Researcher: How can a small helical protein cover exposed aromatic rings while also satisfying the charged side chains around them? That is the problem at this site on a DUF4298 domain-containing protein from Neisseria.

The target sequence, possibly one domain of the protein, is: MNTLPDAAAAQARINEIQQLYREWTELLPKLEAARQDWRRGEAIMRQLEKFYFDGEYARYHQAIENGLNIDLHTAGEYSVMGEDTLWNAGAEQQALAWQWLRAAVAVLDRGGEEAV

The starting minibinder is: RRHVSDEERAAIRAYLEEEAEEVGVPEEYRPIVVARLFERVVALLAAGDGPPSPRELRRLKRKVRRWLEAVAAA

In silico complex, binder last:
């Protein structure tokens, strides 16, 4: 009786798996680099939030409304003195943090059948 | 910097909890999301010279909603 799989089908499946593995090995260093960029972004955001929430932004915002001569032009980007600029940056960081958390939990909770 | 009263803090927390539920922040994350946003809202209000005007309050509510929607969509 048949004790061996079909060789052509087996070869095709093994080749498919080999290609998936190659793609994984190419993705992994990019994911590790993104994790390092995330840590750097955390440090940056801590400084932006200190400025925005600890009174300094409010002082400069008030001074500019009262005539302090500050050039706020910046090429191709929103001014950090805009009312929403740093608020929106904080919201973006928080949303991305929750996306990362959900993605990590989905992998780590593979005991659930939906892991596939 | 002004003092944000206990009554104001309670009202802010109740508002944030209601908004977080309405926009669909997942229940398991909602307490942390509300707590962190609460700290930020209190900091903004404390930086003002007094209670927000009706217009300032509407703007703050829009900012809060956008923050919560961003988190809920994530």

Modeller: Every structure and outcome here is computed rather than measured. The binder's second and third helices lie across the target's Y52, F53, W87 and W98, with basic side chains reaching its E49 and E83. We compare each variant with the working design, the best so far.

Researcher: Binder A47, in helix 2, grazes target A58. Imagine a variant differing only by A47N. How would its affinity compare?

Modeller: Predicted affinity is higher, so A47N is carried forward. The asparagine hydrogen-bonds to the backbone of target F53, probably securing the edge of the aromatic patch as a methyl group cannot.

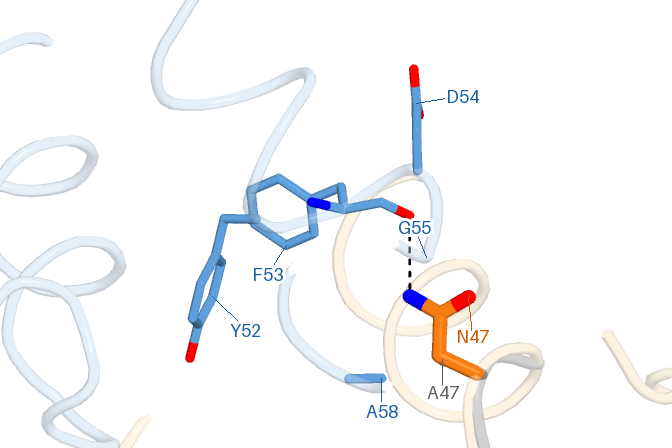
A47N near target Y52, F53, D54, G55 and A58, with the old side chain gray, the new one orange and target residues blue. Throughout, dashed lines are the polar contacts of just the one model drawn; the text goes by what most predictions agree on, which may be fewer bonds.

Researcher: Binder V33 rests on target W98, and binder W67 on target W87, G90, A91 and Q94. Do V33I and W67I together strengthen, weaken or preserve binding?

Modeller: They weaken it greatly, by this estimate, and no reliable bound arrangement emerges. Isoleucine probably cannot replace the broad tryptophan ring, though either substitution could be responsible.

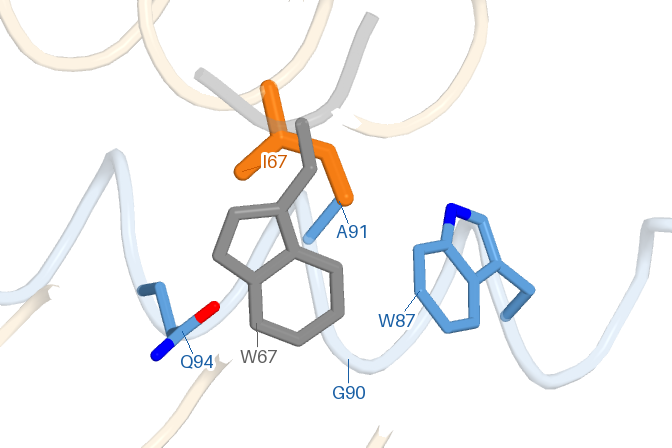
W67I beside target W87, G90, A91 and Q94.

Researcher: In which direction do V42I, L44E, N47A and W67Y push binding? Binder V42 has no lasting contact, L44 meets target Y52, F53 and W87, and N47 and W67 sit as described.

Modeller: Sharply downward, in the prediction. E44 hydrogen-bonds to target Y52 but gives up the aromatic packing, A47 loses the backbone bond, and Y67 keeps only target A91 and Q94. A carboxylate among those rings is plausibly one cost of several.

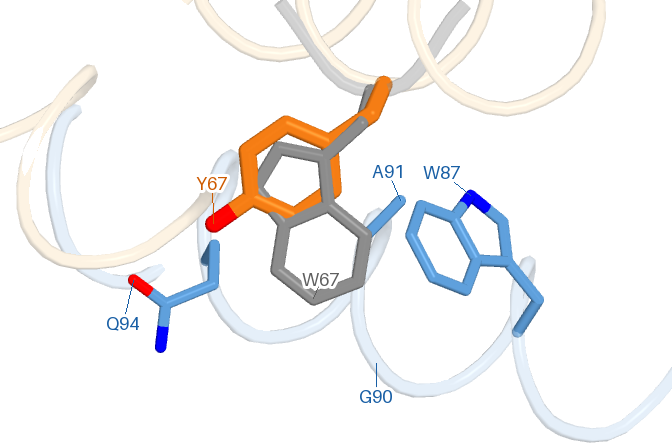
W67Y beside target W87, G90, A91 and Q94.

Researcher: Binder R66, in helix 3, forms a salt bridge with target D84. Describe how the R66A variant binds.

Modeller: It is predicted to bind much like the working design, which keeps R66. Alanine makes no stable contact, suggesting that the bridge adds little.

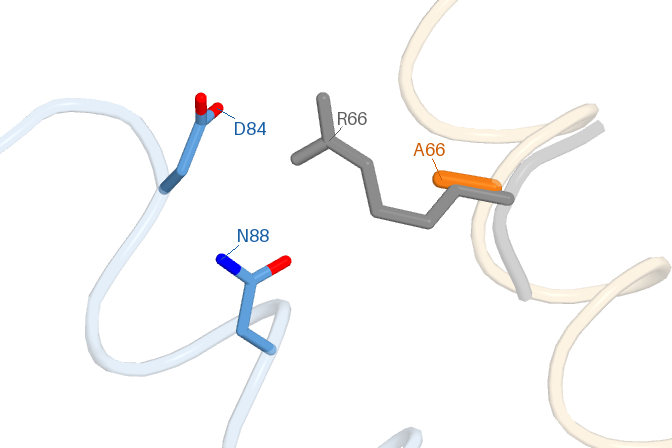
R66A near target D84 and N88.

Researcher: In helix 2, binder Y29 lies against target W98, while R40 pairs with target E49 and leans on F53. Is binding better with Y29A and R40K?

Modeller: Yes, it is predicted to be better, and both join the working design. A29 and K40 keep those same contacts. Smaller side chains may fit more easily, but the contacts do not show which substitution helps.

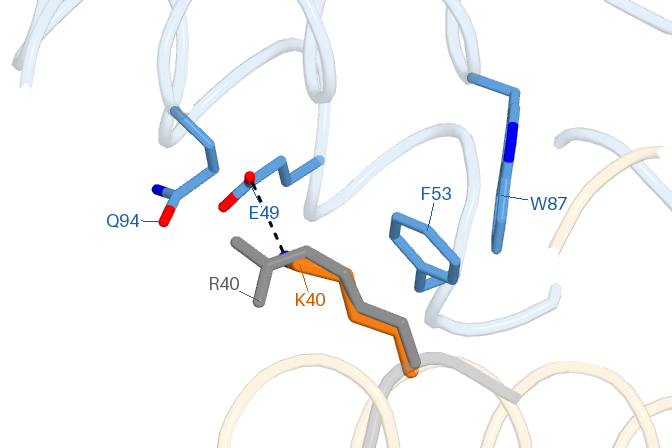
R40K among target E49, F53, W87 and Q94.

Researcher: What's the likely effect of R1I, L37N, L44Q and V64F? Binder R1 brushes target F53 and D54, both leucines touch target W87, and V64 just reaches it.

Modeller: Likely a large loss in predicted binding, with no dependable placement of the binder. Polar amides may suit the aromatic patch poorly, although the other substitutions could contribute.

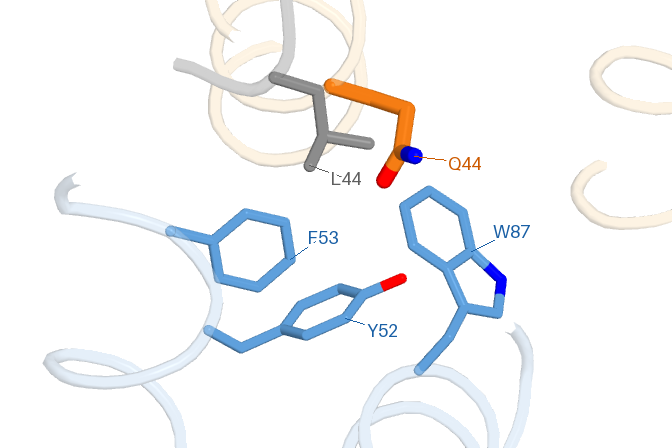
L44Q near target Y52, F53 and W87.

Researcher: Binder R36, in helix 2, only skims target E49 and Q94. How would affinity compare with R36V alone?

Modeller: Predicted affinity is lower. Valine still skims target Q94 but no longer reaches E49. A positive charge near that acid may matter more than the light contact suggests.

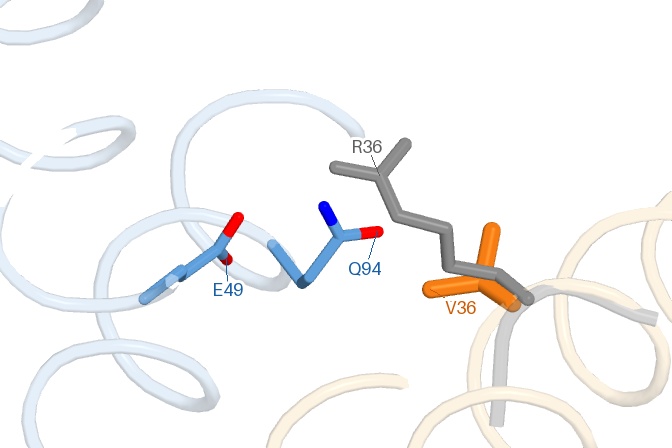
R36V near target E49 and Q94.

Researcher: What is your estimate for A29I, L44F, R59A and A74V? Binder A29 touches target W98, L44 fills the aromatic patch, and R59 pairs with target E83. The terminal A74 nestles against target A95 and Q99, its backbone hydrogen-bonded to target R102.

Modeller: Computed binding weakens greatly. F44 touches only target Y52, the bonds to target E83 and R102 disappear, and binder V71 leaves target W98. The bulkier residues may disturb the fit, but no single cause is isolated.

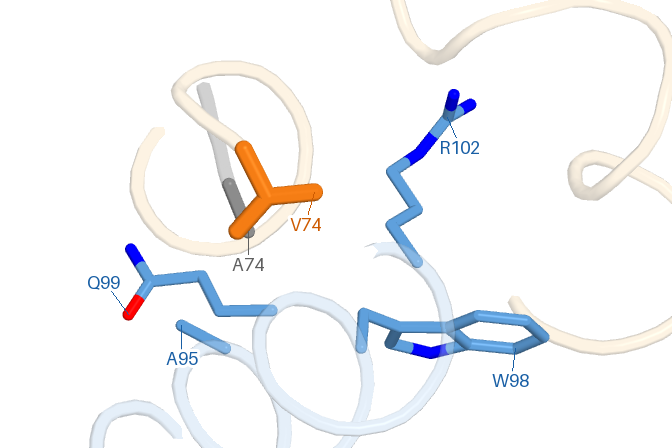
A74V near target A95, W98, Q99 and R102.

Researcher: Which way does binding move if R36V, near target E49, is combined with A74N at that terminal contact?

Modeller: Downward, as modelled. V36 grazes target Q94, and N74 only brushes target Q99 and R102, though binder R59 gains a bridge to target D84. R36V is already unfavorable alone, so the share of A74N is unclear.

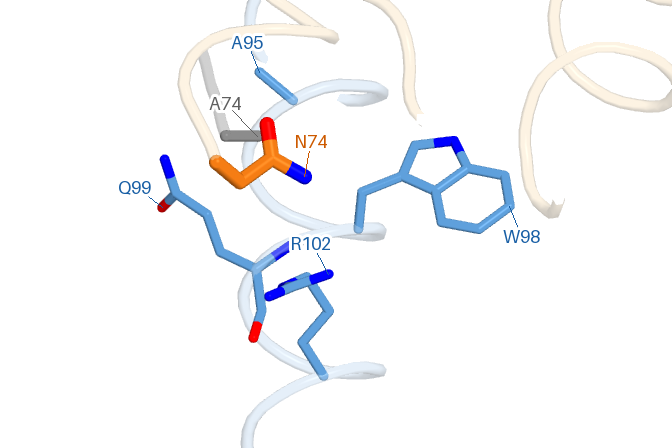
A74N near target A95, W98, Q99 and R102.

Researcher: Describe binding with A29F, K40L, K63I and V71W. Binder A29 and V71 both touch target W98, and K40 pairs with target E49. Binder K63 hydrogen-bonds to target Y52 and the E83 backbone, and holds target W87 through packing and a backbone bond.

Modeller: It is predicted to be far weaker, and no trustworthy complex emerges. Losing the lysines' polar bonds and crowding target W98 are both plausible causes.

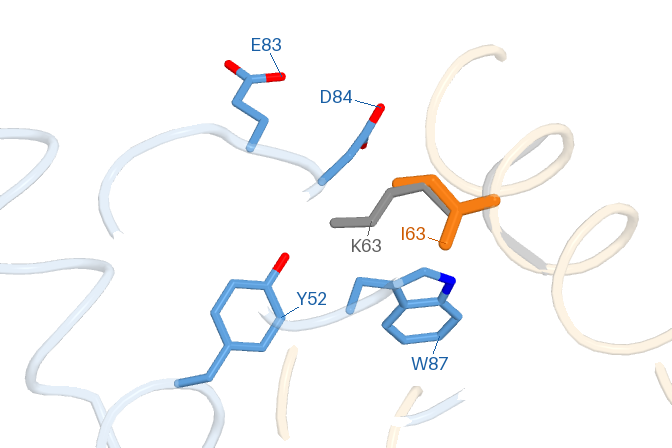
K63I, laid onto the earlier design's pose, near target Y52, E83, D84 and W87.

Researcher: Binder A73, in helix 3, has no regular target partner. Does A73R improve binding?

Modeller: No, predicted binding is about the same, so alanine stays. Arginine finds no partner either, which probably explains it.

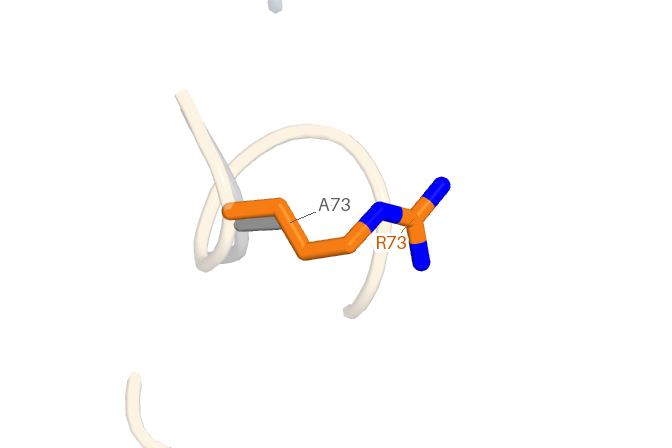
A73R, with no target residue close enough to draw.

Researcher: What's the likely effect of A29Y, K40R, N47A and G50T? The first three positions contact target W98, E49 and F53, while binder G50 sits unengaged in a loop.

Modeller: A large loss in expected binding. Y29 touches target W98 and R102, R40 keeps the lysine's partners, A47 loses the backbone bond, and T50 stays unengaged. This is the starting design plus G50T, so undoing the earlier gains probably contributes.

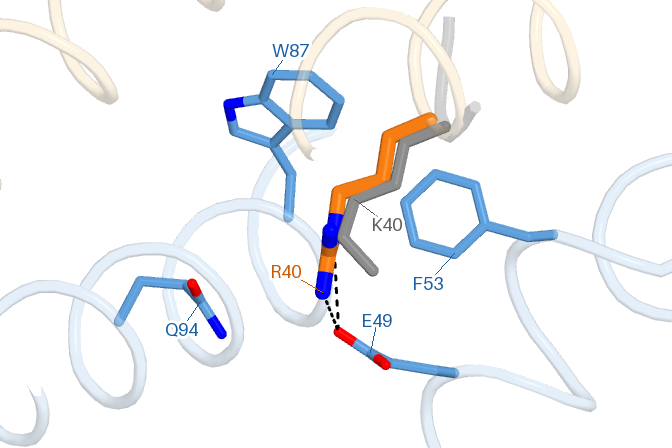
K40R among target E49, F53, W87 and Q94.

Researcher: Imagine only A74L, replacing the alanine against target A95, Q99 and R102. How would affinity compare?

Modeller: Predicted affinity is much lower. Leucine keeps target Q99 but loses A95 and the R102 bond, and new contacts between binder R1 and target D54 do not compensate. The terminus seems to need a small side chain to settle.

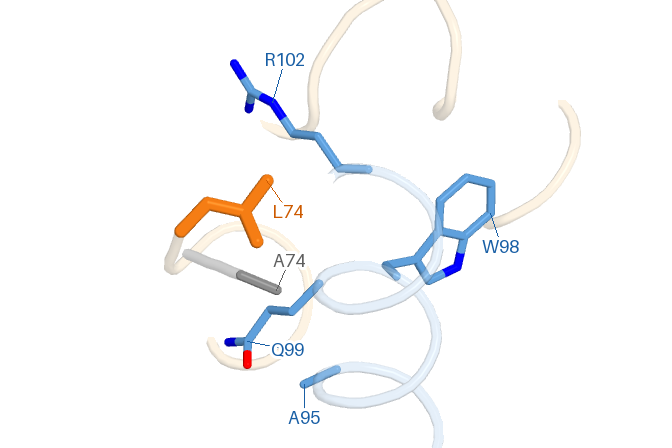
A74L near target A95, W98, Q99 and R102.

Researcher: Binder A43 sits on target F53, and L44 on target Y52, F53 and W87. Do A43P and L44I strengthen, weaken or preserve binding?

Modeller: They weaken it greatly, by this estimate. P43 scarcely reaches target F53 and I44 loses target Y52, although binder V64 now meets target W87. Proline may distort helix 2, but its effect cannot be separated from the isoleucine's.

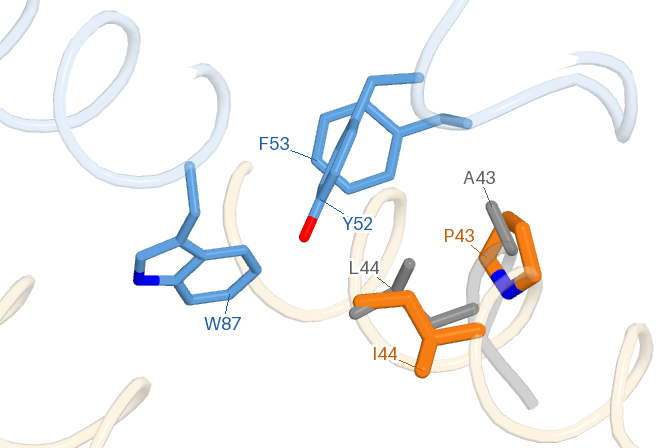
L44I and A43P beside target Y52, F53 and W87.

Researcher: In which direction do I12V, E28D, V33T and S53T push binding? Of these binder residues, only V33 has a steady contact, with target W98.

Modeller: Upward, in the prediction, and all four enter the working design. D28 and T33 lightly touch target W98, V12 and T53 remain unengaged, and L44 loses its packing against target Y52. These contacts do not explain the gain.

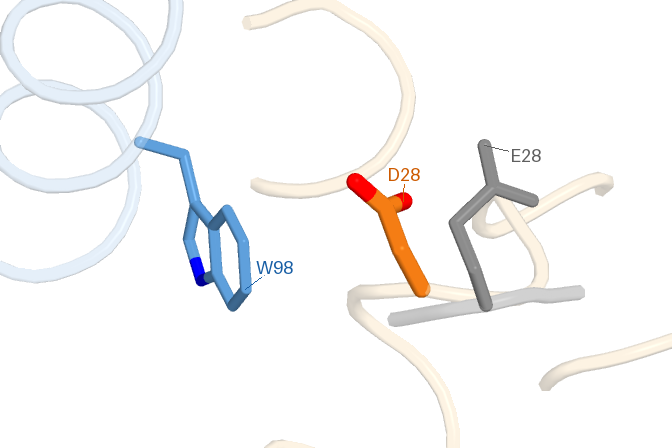
E28D near target W98.

Researcher: Binder R59, in helix 3, bridges to target E83. Describe how the R59Y variant binds.

Modeller: Far more weakly, as predicted, with no reliable docked position. Tyrosine cannot supply the positive charge, and its ring may also fit badly beside the target's acids.

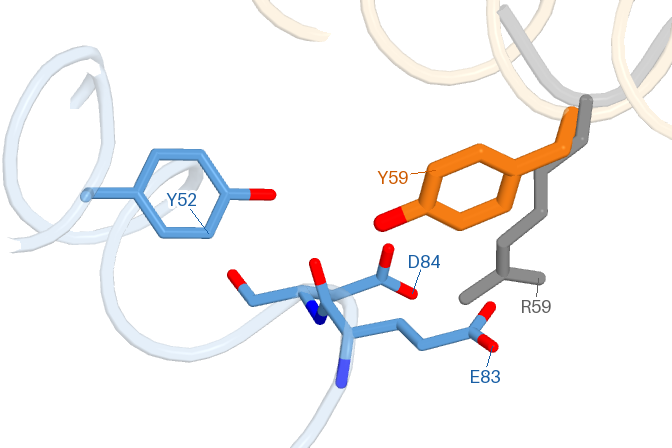
R59Y, laid onto the earlier design's pose, near target Y52, E83 and D84.

Researcher: Binder W67 still covers target W87, G90, A91 and Q94. Is binding better with W67F?

Modeller: No, it is predicted to be about the same, and W67 stays. Phenylalanine keeps all but target G90, while binder K40 and V71 gain target W87 and Q94, respectively. A smaller nonpolar ring apparently suffices.

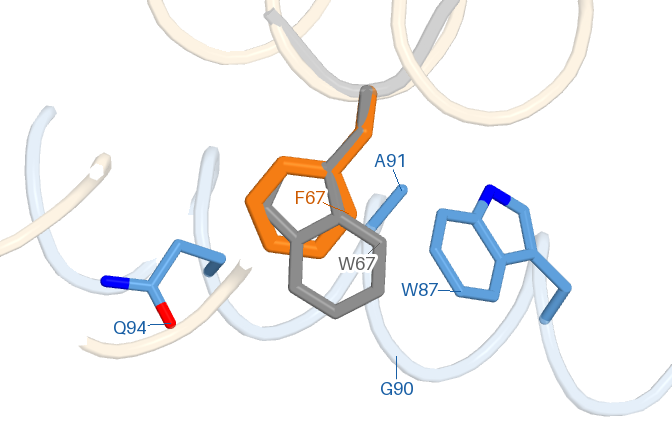
W67F beside target W87, G90, A91 and Q94.

Researcher: Binder P26, in a loop, just reaches target R102. What's the likely effect of P26D?

Modeller: Likely no real change in predicted binding, so proline stays. Aspartate forms a salt bridge with target R102, but the cost of shedding water may cancel the benefit.

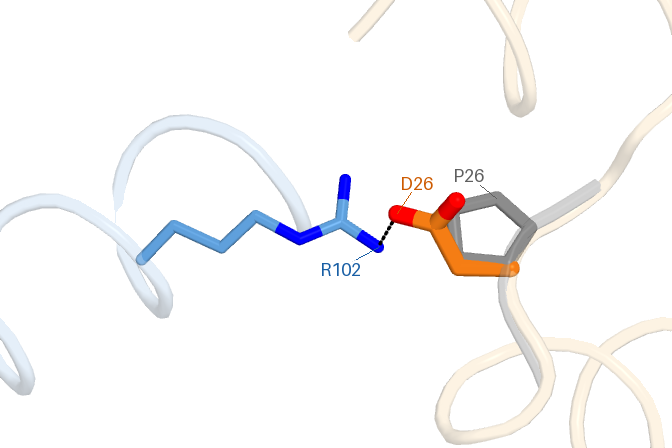
P26D near target R102.

Researcher: Binder R1 brushes target F53 and D54, and D28 brushes target W98. How would affinity compare with R1Y and D28Q?

Modeller: Predicted affinity is lower. Y1 lies against target D54 and G55 and hydrogen-bonds to the D54 backbone, while Q28 still brushes target W98. However, binder R36 loses the salt bridge it now makes with target E49 in the working design, which may outweigh the additions.

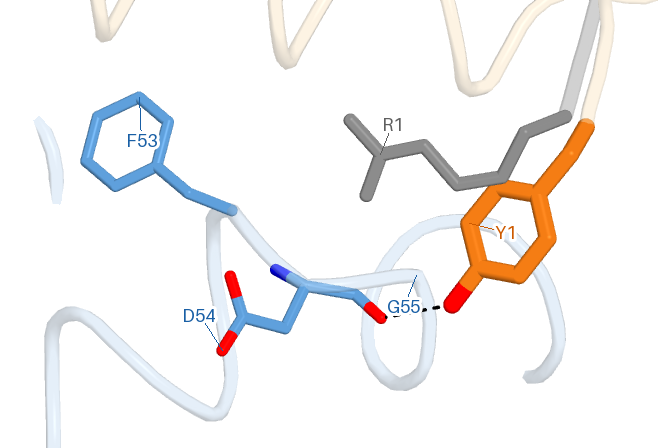
R1Y near target F53, D54 and G55.

Researcher: Which design is best overall?

Modeller: The one carrying I12V, E28D, Y29A, V33T, R40K, A47N and S53T. It is predicted to bind far better than the start, with a confidently modelled interface.

Its sequence is: RRHVSDEERAAVRAYLEEEAEEVGVPEDARPITVARLFEKVVALLANGDGPPTPRELRRLKRKVRRWLEAVAAA

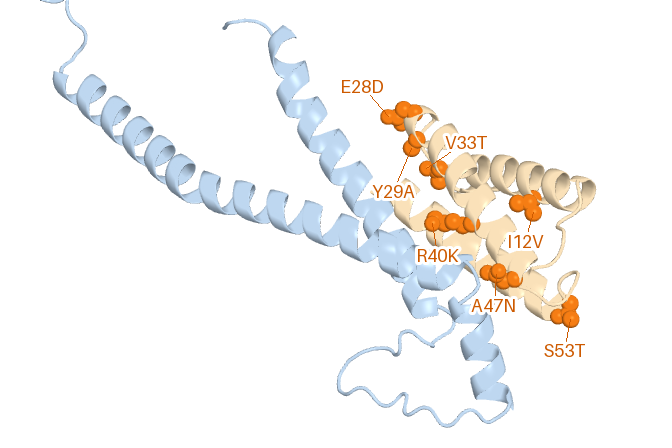
The final complex, with the target pale blue, the binder pale orange and side chains that differ from the start as orange spheres.

Researcher: What does this target want from a binder?

Modeller: The predictions favor close nonpolar packing on its rings: binder L37, A43 and L44 over target F53 and W87, tryptophan or phenylalanine at binder position 67, and binder A29, I32 and V71 around target W98. Beside that core, they favor positive charge, with binder R36 and K40 facing target E49, and binder R59 and K63 facing target E83 and D84. At the edges, they favor asparagine at 47 to bond with the target's backbone and a small alanine at 74.

They disfavor valine at 36, tyrosine at 59 and leucine at 74. Polar replacements for the core leucines and proline within helix 2 also look risky, though that evidence comes only from combined substitutions. Extra contacts are not automatically rewarded: adding a salt bridge at binder position 26 or removing one at 66 leaves predicted binding about the same.